Q: The target is MraZ, a transcriptional regulator from Paracoccaceae, possibly just one domain of it. The binder is a nanobody, and both chains are numbered sequentially.

Target: MIKRFRGEWTNKVDAKGRVSIPASFRRVLETCDPDWNESLFPSLVLVYGRKGSGCIEGYSIRSIQEVDDMISALPRYSKNREILERLLNSNSIQTQVDENGRIVLSSKLREMIGITGEALFAGMGEKFQIWNL

Starting nanobody: QVQLVESGGGLVQAGGSLRLSCAASGFTVSNTIMHWYRQAPGKEREWVAAIFTPLDTIHYADSVKGRFTISRDNAKNTVYLQMNSLKPEDTAVYYCNVLASPSGGGVEEYWGQGTQVTVSS

Folding the sequences together gives this model.
């Protein structure tokens, strides 16, 4: 019944861009992943917003579905909905926690937020954020 | 219970400015899309501006870009619309709208009662 991301952690990012997801955050990702079971690894969606945001945001599968549902409640073919759909789809990537509890941050994502060796993970309730330390 | 209360409307001459406020109460923090809409007499309601909190991005209808600014004050749970360089065609009832996904799922939509803006030439 763990559904919210809480707390802060600092984890090292290796040369290939691997970084550990905090254990409590992994529990939320598992709880909020309808396809997850104990023989699998949880999925998540990384969202990187407009330039200058300073962070990458991580969403559980359930949380990103809630965002998609809100966008889908906007009138079909409206300009507002078109903008948000394009923005979210162009600025997100689904990925998976590996067997060692880590994700890969691509070189593009690391450059975008300026990660040089350590990342700060900050829980924000329905999502978490990844910052350069 | 959720309430949205608009204020700040009024009569203003063309070229003038107004600042609308939308005070929100009664909902739990979640990802939201916060909007201003407007409806002129005899016209359909049209979208004006939005804050998309999942990405913290701001968007405007083409007719108001460069003249209107949407913002929020999270401490006061209030959304603003600063309207500059007002034109008579901006005359409308302005509505605050929030889409939210509260815990337990689903999408909820909330509307305020509206505030009148009248721009005279």
């Amino acid at each position: 019944m763990i559904k919210r991301f809480r707390g802060e952690w600092t984890n090292k990012v290796d040369a290939k861009g691997r970084v550990s997801i905090p254990a409590s955050f992994r529990r939320v990702l598992e709880t909020c992943d309808p396809d997850w079971n104990e023989s699998l690894f949880p999925s998540l969606v990384l969202v990187y917003g407009r330039k200058g945001s300073g962070c990458i945001e991580g969403y559980s599968i359930r949380s990103i579905q809630e965002v998609d549902d809100m966008i889908s409640a906007l009138p079909r073919y409206s300009k507002n909905r078109e903008i948000l759909e394009r923005l979210l789809n162009s600025n997100s990537i689904q990925t998976q926690v590996d067997e060692n509890g880590r994700i890969v941050l691509s070189s593009k994502l690391r450059e975008m937020i300026g990660i040089t060796g350590e990342a700060l993970f900050a829980g924000m309730g329905e999502k978490f954020q990844i910052w350069n330390l | 219970q959720v309430q949205l209360v608009e204020s700040g409307g009024g009569l203003v001459q063309a070229g003038g400015s107004l600042r609308l406020s939308c005070a929100a109460s009664g909902f739990t923090v979640s990802n939201t899309i916060m909007h201003w809409y407007r409806q002129a007499p005899g016209k359909e309601r049209e979208w004006v501006a939005a804050i998309f909190t999942p990405l913290d991005t701001i968007h405007y209808a083409d007719s108001v870009k460069g003249r209107f600014t949407i913002s929020r004050d999270n401490a006061k749970n209030t959304v603003y619309l600063q309207m500059n360089s007002l034109k008579p065609e901006d005359t409308a009832v302005y509505y605050c709208n929030v889409l939210a996904s509260p815990s337990g799922g689903g999408v909820e939509e909330y509307w305020g009662q509206g505030t009148q803006v009248t721009v005279s030439s």

Where is the binding site?

A: Mostly on a helical surface, where the target's V67, M70, I71, L74, L84 and L87 form a hydrophobic patch, bordered by polar residues such as Y59, E66, N80 and K127. All structures and binding outcomes here are computed, not measured.

Q: The starting nanobody is the baseline. Its P54 touches target V67 and makes backbone hydrogen bonds to target Y59 and K127. L55 meets target V47, L87 and L88, and S101 meets target E66 and M70. After P54→R, L55→V and S101→D, how well does it bind?

A: Probably far less well, and no reliable pose emerges. Aspartate may repel target E66, and valine shortens a hydrophobic side chain, but no mutation can be singled out.

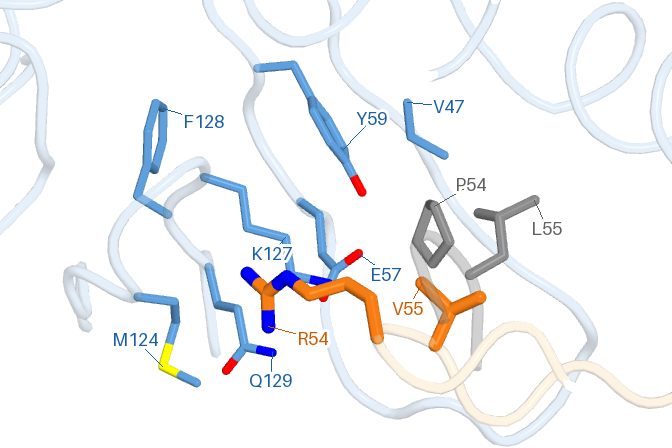
P54→R and L55→V overlaid on the earlier pose near target V47, Y59 and K127, with old side chains gray, new ones orange and target residues blue. These views use one predicted model apiece and draw its polar contacts as dashes; the text counts only contacts that most of the models share.

Q: G104, in CDR3, has no lasting target contact. Which way does affinity move with G104→L?

A: Sharply downward in the prediction, with the pose uncertain. Contacts don't explain it; the loop may need glycine's flexibility.

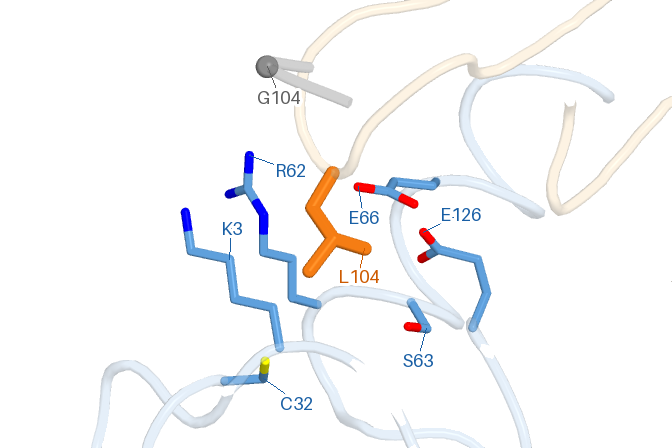
G104→L overlaid on the earlier pose near target R62, S63 and E66.

Q: T53, in CDR2, only grazes target K127. Which binds more strongly, T53→G or the baseline?

A: The candidate is predicted stronger and becomes the baseline. G53 has no steady contact, but the nanobody's Y37 gains a hydrogen bond to target N80, and its F52 reaches target L87. Glycine may let the loop settle more comfortably.

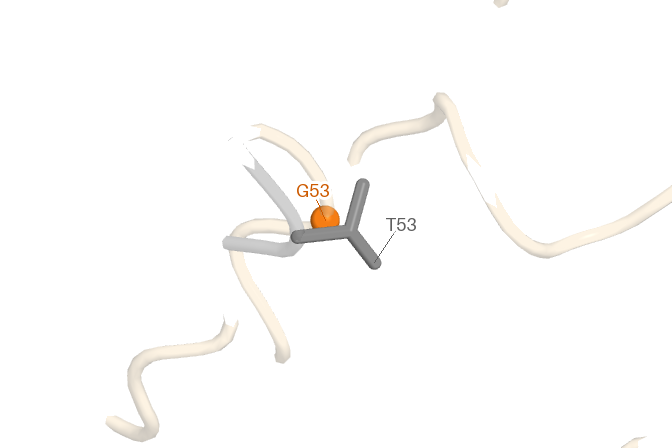
T53→G, with no target residue close enough to draw.

Q: T32 brushes target M70, F52 lies against target V67, I71, L84 and L87, and P54 retains its contacts. Could T32→S, F52→L and P54→T give a tighter hold?

A: No, the predicted hold is much looser, without a dependable pose. Altering two CDR2 contact residues together may unsettle the loop, though their shares are unclear.

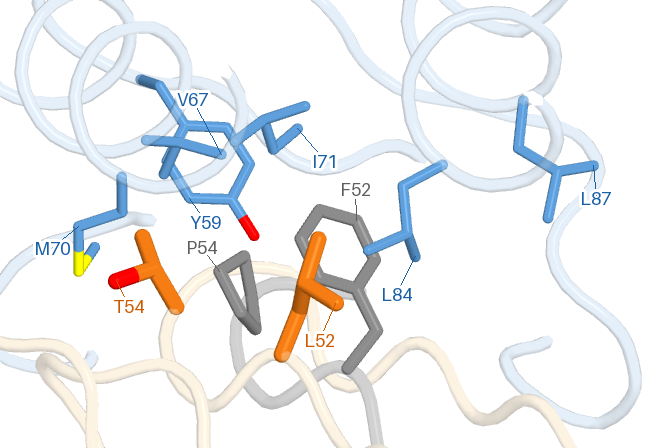
P54→T and F52→L near target Y59, V67, I71 and L84.

Q: D56 forms a salt bridge with target R50, S101 meets target E66 and M70, and V107 rests on target D69, M70 and A73. How good is binding after D56→P, S101→K and V107→I?

A: Probably much poorer, and the binder cannot be placed with confidence. Proline removes the bridging charge and constrains the backbone, but any of the three could be responsible.

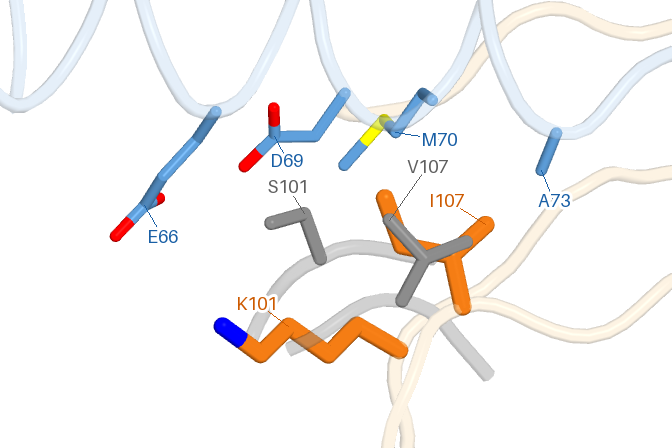
V107→I and S101→K near target E66, D69, M70 and A73.

Q: Where does affinity go with P54→T alone, at the residue touching target Y59, V67 and K127?

A: Steeply down, by prediction, again with no trustworthy pose. Proline's ring may shape the backbone for its hydrogen bonds. This mutation could by itself account for the loss seen alongside T32→S and F52→L.

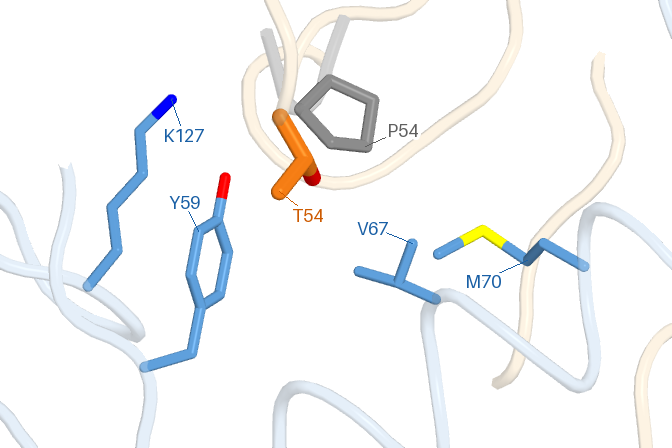
P54→T near target Y59, V67, M70 and K127.

Q: N31 lightly touches target M70 and E126, A100 grazes target M70, and V107 sits on target D69, M70 and A73. How do N31→K, A100→S and V107→F rank against the baseline?

A: The baseline is predicted far stronger. F107 keeps valine's partners, S100 has no steady contact, and K31 lands near the target's like-charged R4. P54 also loses its bond to target K127. Repulsion is plausible, but not isolated here.

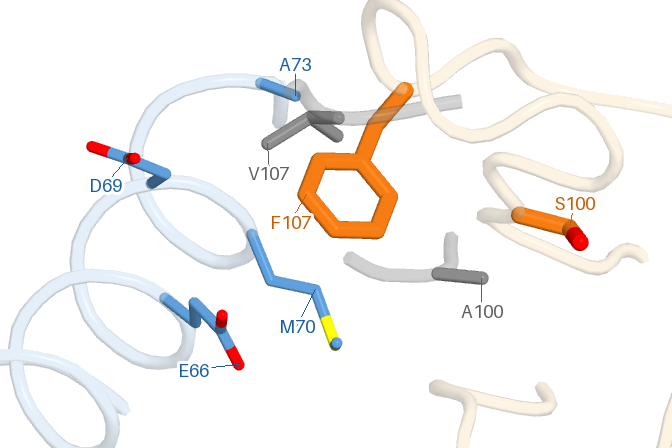
V107→F and A100→S near target E66, D69, M70 and A73.

Q: F52 covers target V67, I71, L84 and L87, L99 meets target A73 and L74, and S103 skims target E66. Could F52→M, L99→E and S103→P tighten the grip?

A: No, a far looser grip is expected, with the pose unresolved. Placing glutamate against a hydrophobic surface is one possible cause among the three.

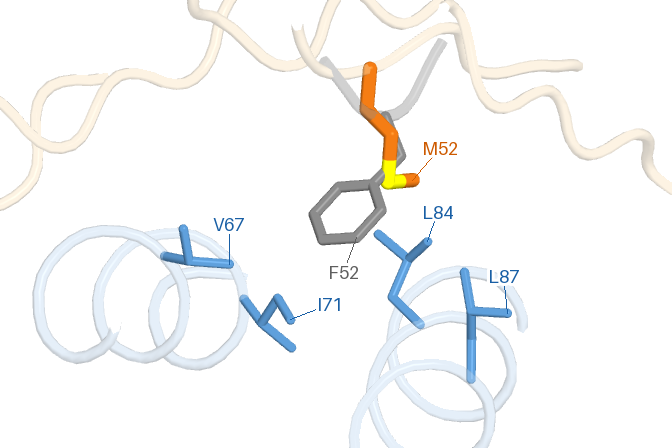
F52→M overlaid on the earlier pose near target V67, I71, L84 and L87.

Q: I33, in CDR1, nestles against target M70, I71 and L84. How well does the I33→L candidate bind?

A: Probably far less well; no convincing pose appears. Leucine is equally hydrophobic but branches farther from the backbone, which may fit poorly among its present neighbours.

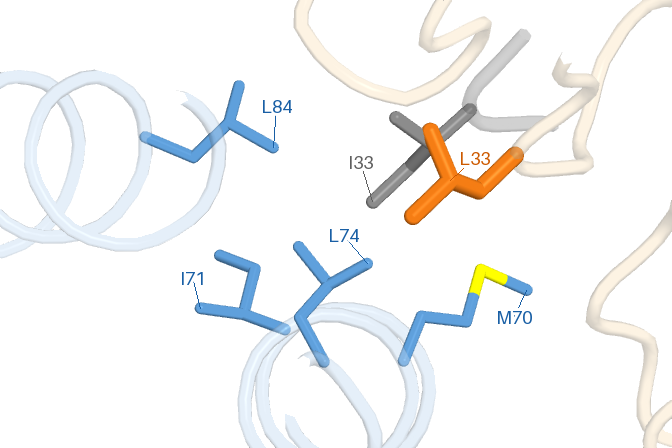
I33→L near target M70, I71, L74 and L84.

Q: T57, in CDR2, leans on target R50 and L87. Which direction does T57→S take affinity?

A: Downward, as modelled. Serine only brushes target L87, suggesting that threonine's methyl group helps in this setting.

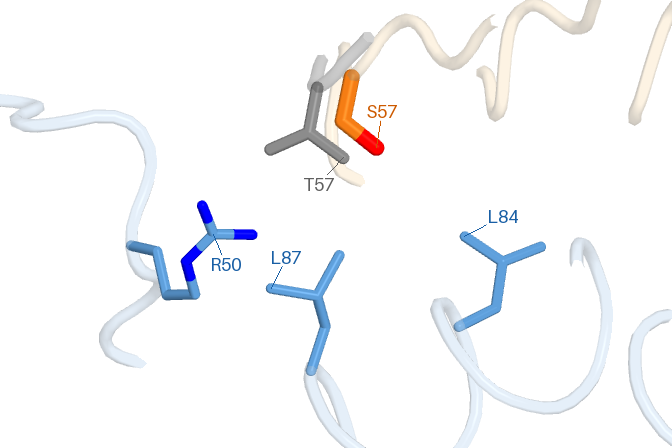
T57→S near target R50, L84 and L87.

Q: P102, in CDR3, makes a glancing contact with target E66. Is P102→K or the baseline stronger?

A: The candidate appears stronger in the prediction and is the new baseline. K102 has no steady contact. The nanobody's L55 gains target E57, while its H35 loses a hydrogen bond to target N80. These shifts don't explain the gain; a freer loop or attraction to the nearby acidic residues might.

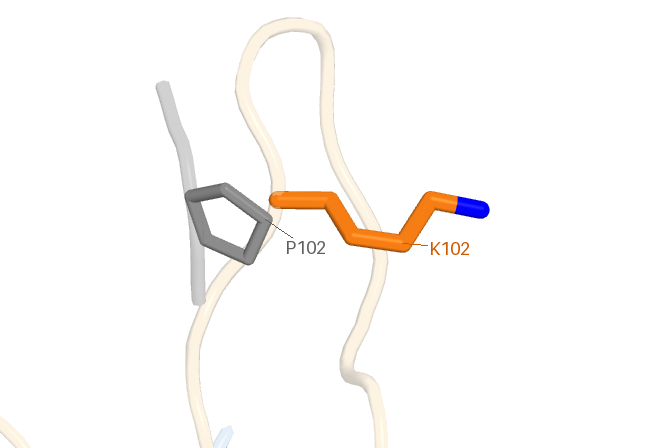
P102→K, with the old binder overlaid on the new pose and no target residue close enough to draw.

Q: P54 still touches target Y59, V67 and K127. Could P54→T tighten the hold on this baseline?

A: No, it is predicted looser, though less drastically than before. Threonine keeps proline's contacts, but I33 loses target L84, F52 trades target L87 for M70, and H35 replaces Y37 in bonding to target N80. Proline probably helps position its neighbours.

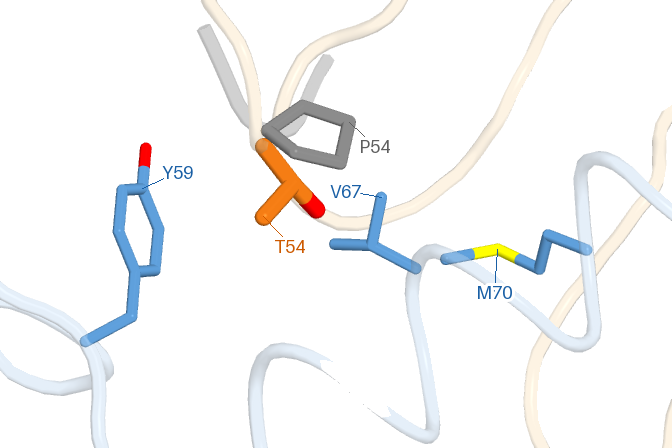
P54→T near target Y59, V67 and M70.

Q: N31 now hydrogen-bonds to target E126. How is binding after N31→R?

A: Probably weaker. Arginine merely grazes target M70 and E126, and the nanobody's P54 and L55 lose backbone bonds to target K127 and R50. The longer side chain may disturb this edge of the interface.

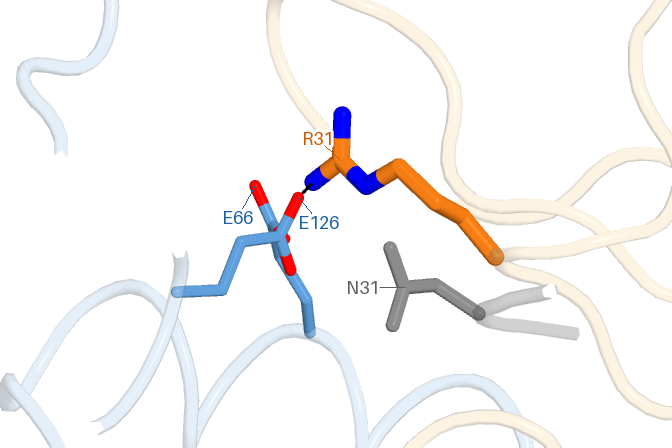
N31→R near target E66 and E126.

Q: N31 bonds to target E126, I33 meets target M70, I71 and L84, and G106 skims target D69. Which way does affinity move with N31→R, I33→L and G106→R?

A: The prediction is downward. R31 forms a salt bridge with target E126, L33 touches target L74 and L84, and R106 finds no steady partner. F52 loses target L87, and P54 its bond to target K127. The salt bridge apparently cannot offset the other changes.

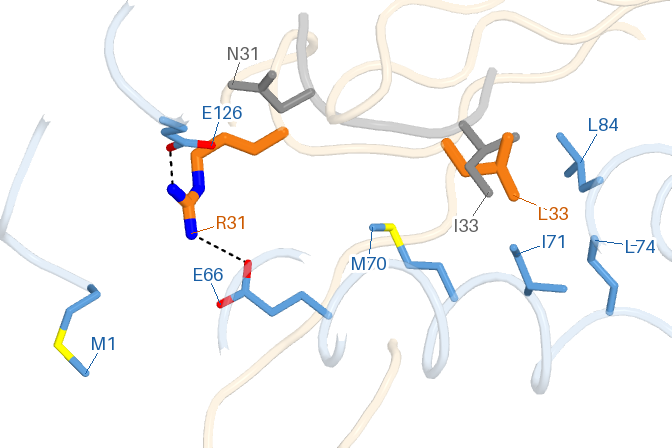
I33→L and N31→R near target M70, L74, L84 and E126.

Q: V107 rests on target D69, M70 and A73. How does V107→I alone rank against the baseline?

A: The baseline is expected to bind more strongly. Isoleucine touches the same residues, so its extra bulk seems to add nothing. Small shifts elsewhere don't clearly explain the loss.

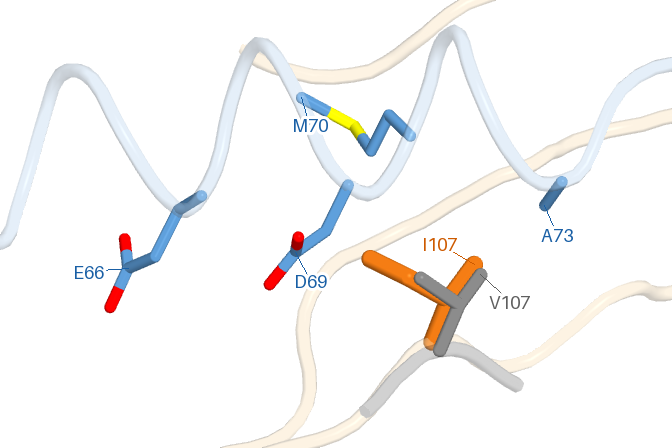
V107→I near target E66, D69, M70 and A73.

Q: I33 meets target M70, I71 and L84. F52 spans target V67, I71, L84, L87 and L88, and T57 leans on target R50 and L87. Could I33→L, F52→L and T57→S give a tighter hold?

A: Yes, a tighter hold is predicted, making this the baseline. L33 touches target M70, L74 and L84, L52 keeps target V67 and L84, and S57 brushes target L84 and L87. H35 regains its bond to target N80, although P54 loses target K127 and L55 loses target E57 and L87. I33→L and T57→S each scored worse alone on an earlier baseline, so the fit may be cooperative, with the smaller L52 perhaps making room for L33. No single mutation can take the credit.

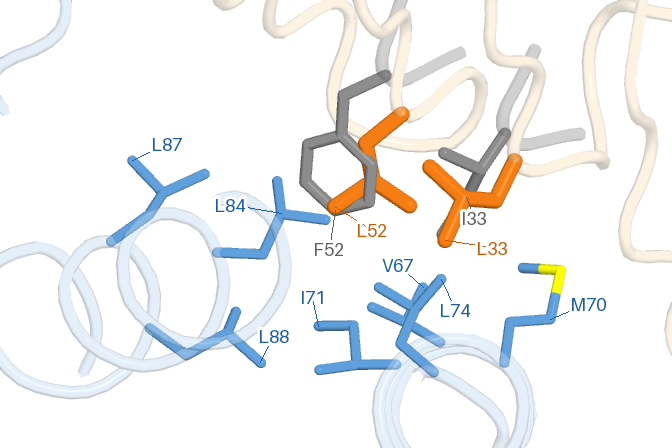
F52→L and I33→L near target V67, M70, L74 and L84.

Q: Which design is best overall?

A: That one, carrying I33→L, F52→L, T53→G, T57→S and P102→K. It is predicted to bind far better than the start, with a confidently modelled interface.

Final nanobody: QVQLVESGGGLVQAGGSLRLSCAASGFTVSNTLMHWYRQAPGKEREWVAAILGPLDSIHYADSVKGRFTISRDNAKNTVYLQMNSLKPEDTAVYYCNVLASKSGGGVEEYWGQGTQVTVSS

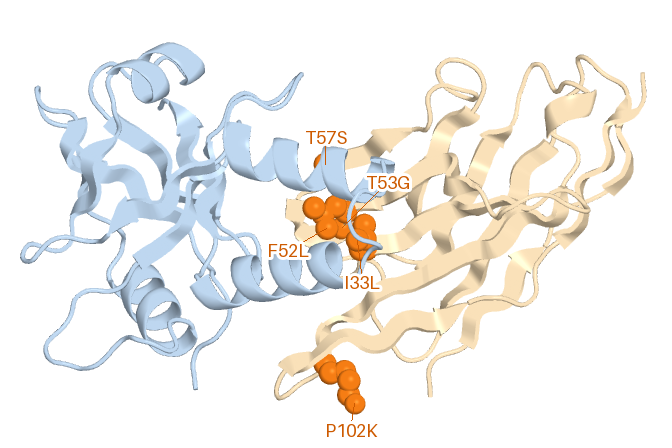
The final complex, with the target pale blue, the binder pale orange and side chains that differ from the start as orange spheres.

Q: What does this target want from a binder?

A: The predictions favor medium-sized hydrophobic side chains over its helices: the binder's L33, L52, L99 and V107 cover target V67, M70, A73, L74 and L84. Binder W47 and H59 extend that cover to target I83, and a small S101 sits against target E66.

Polar partners are favored around the rim. Binder H35 and Y37 hydrogen-bond to target N80, and an acidic D56 pairs with target K127. In CDR2, glycine at 53 precedes proline at 54, and the backbones of P54 and L55 bond to target Y59 and R50.

The predictions argue against replacing the binder's P54, putting leucine at 104, enlarging V107 or introducing long basic side chains at 31. Binder positions 33, 52 and 57 are best judged together, since mutations disfavored alone can belong to a favored combination.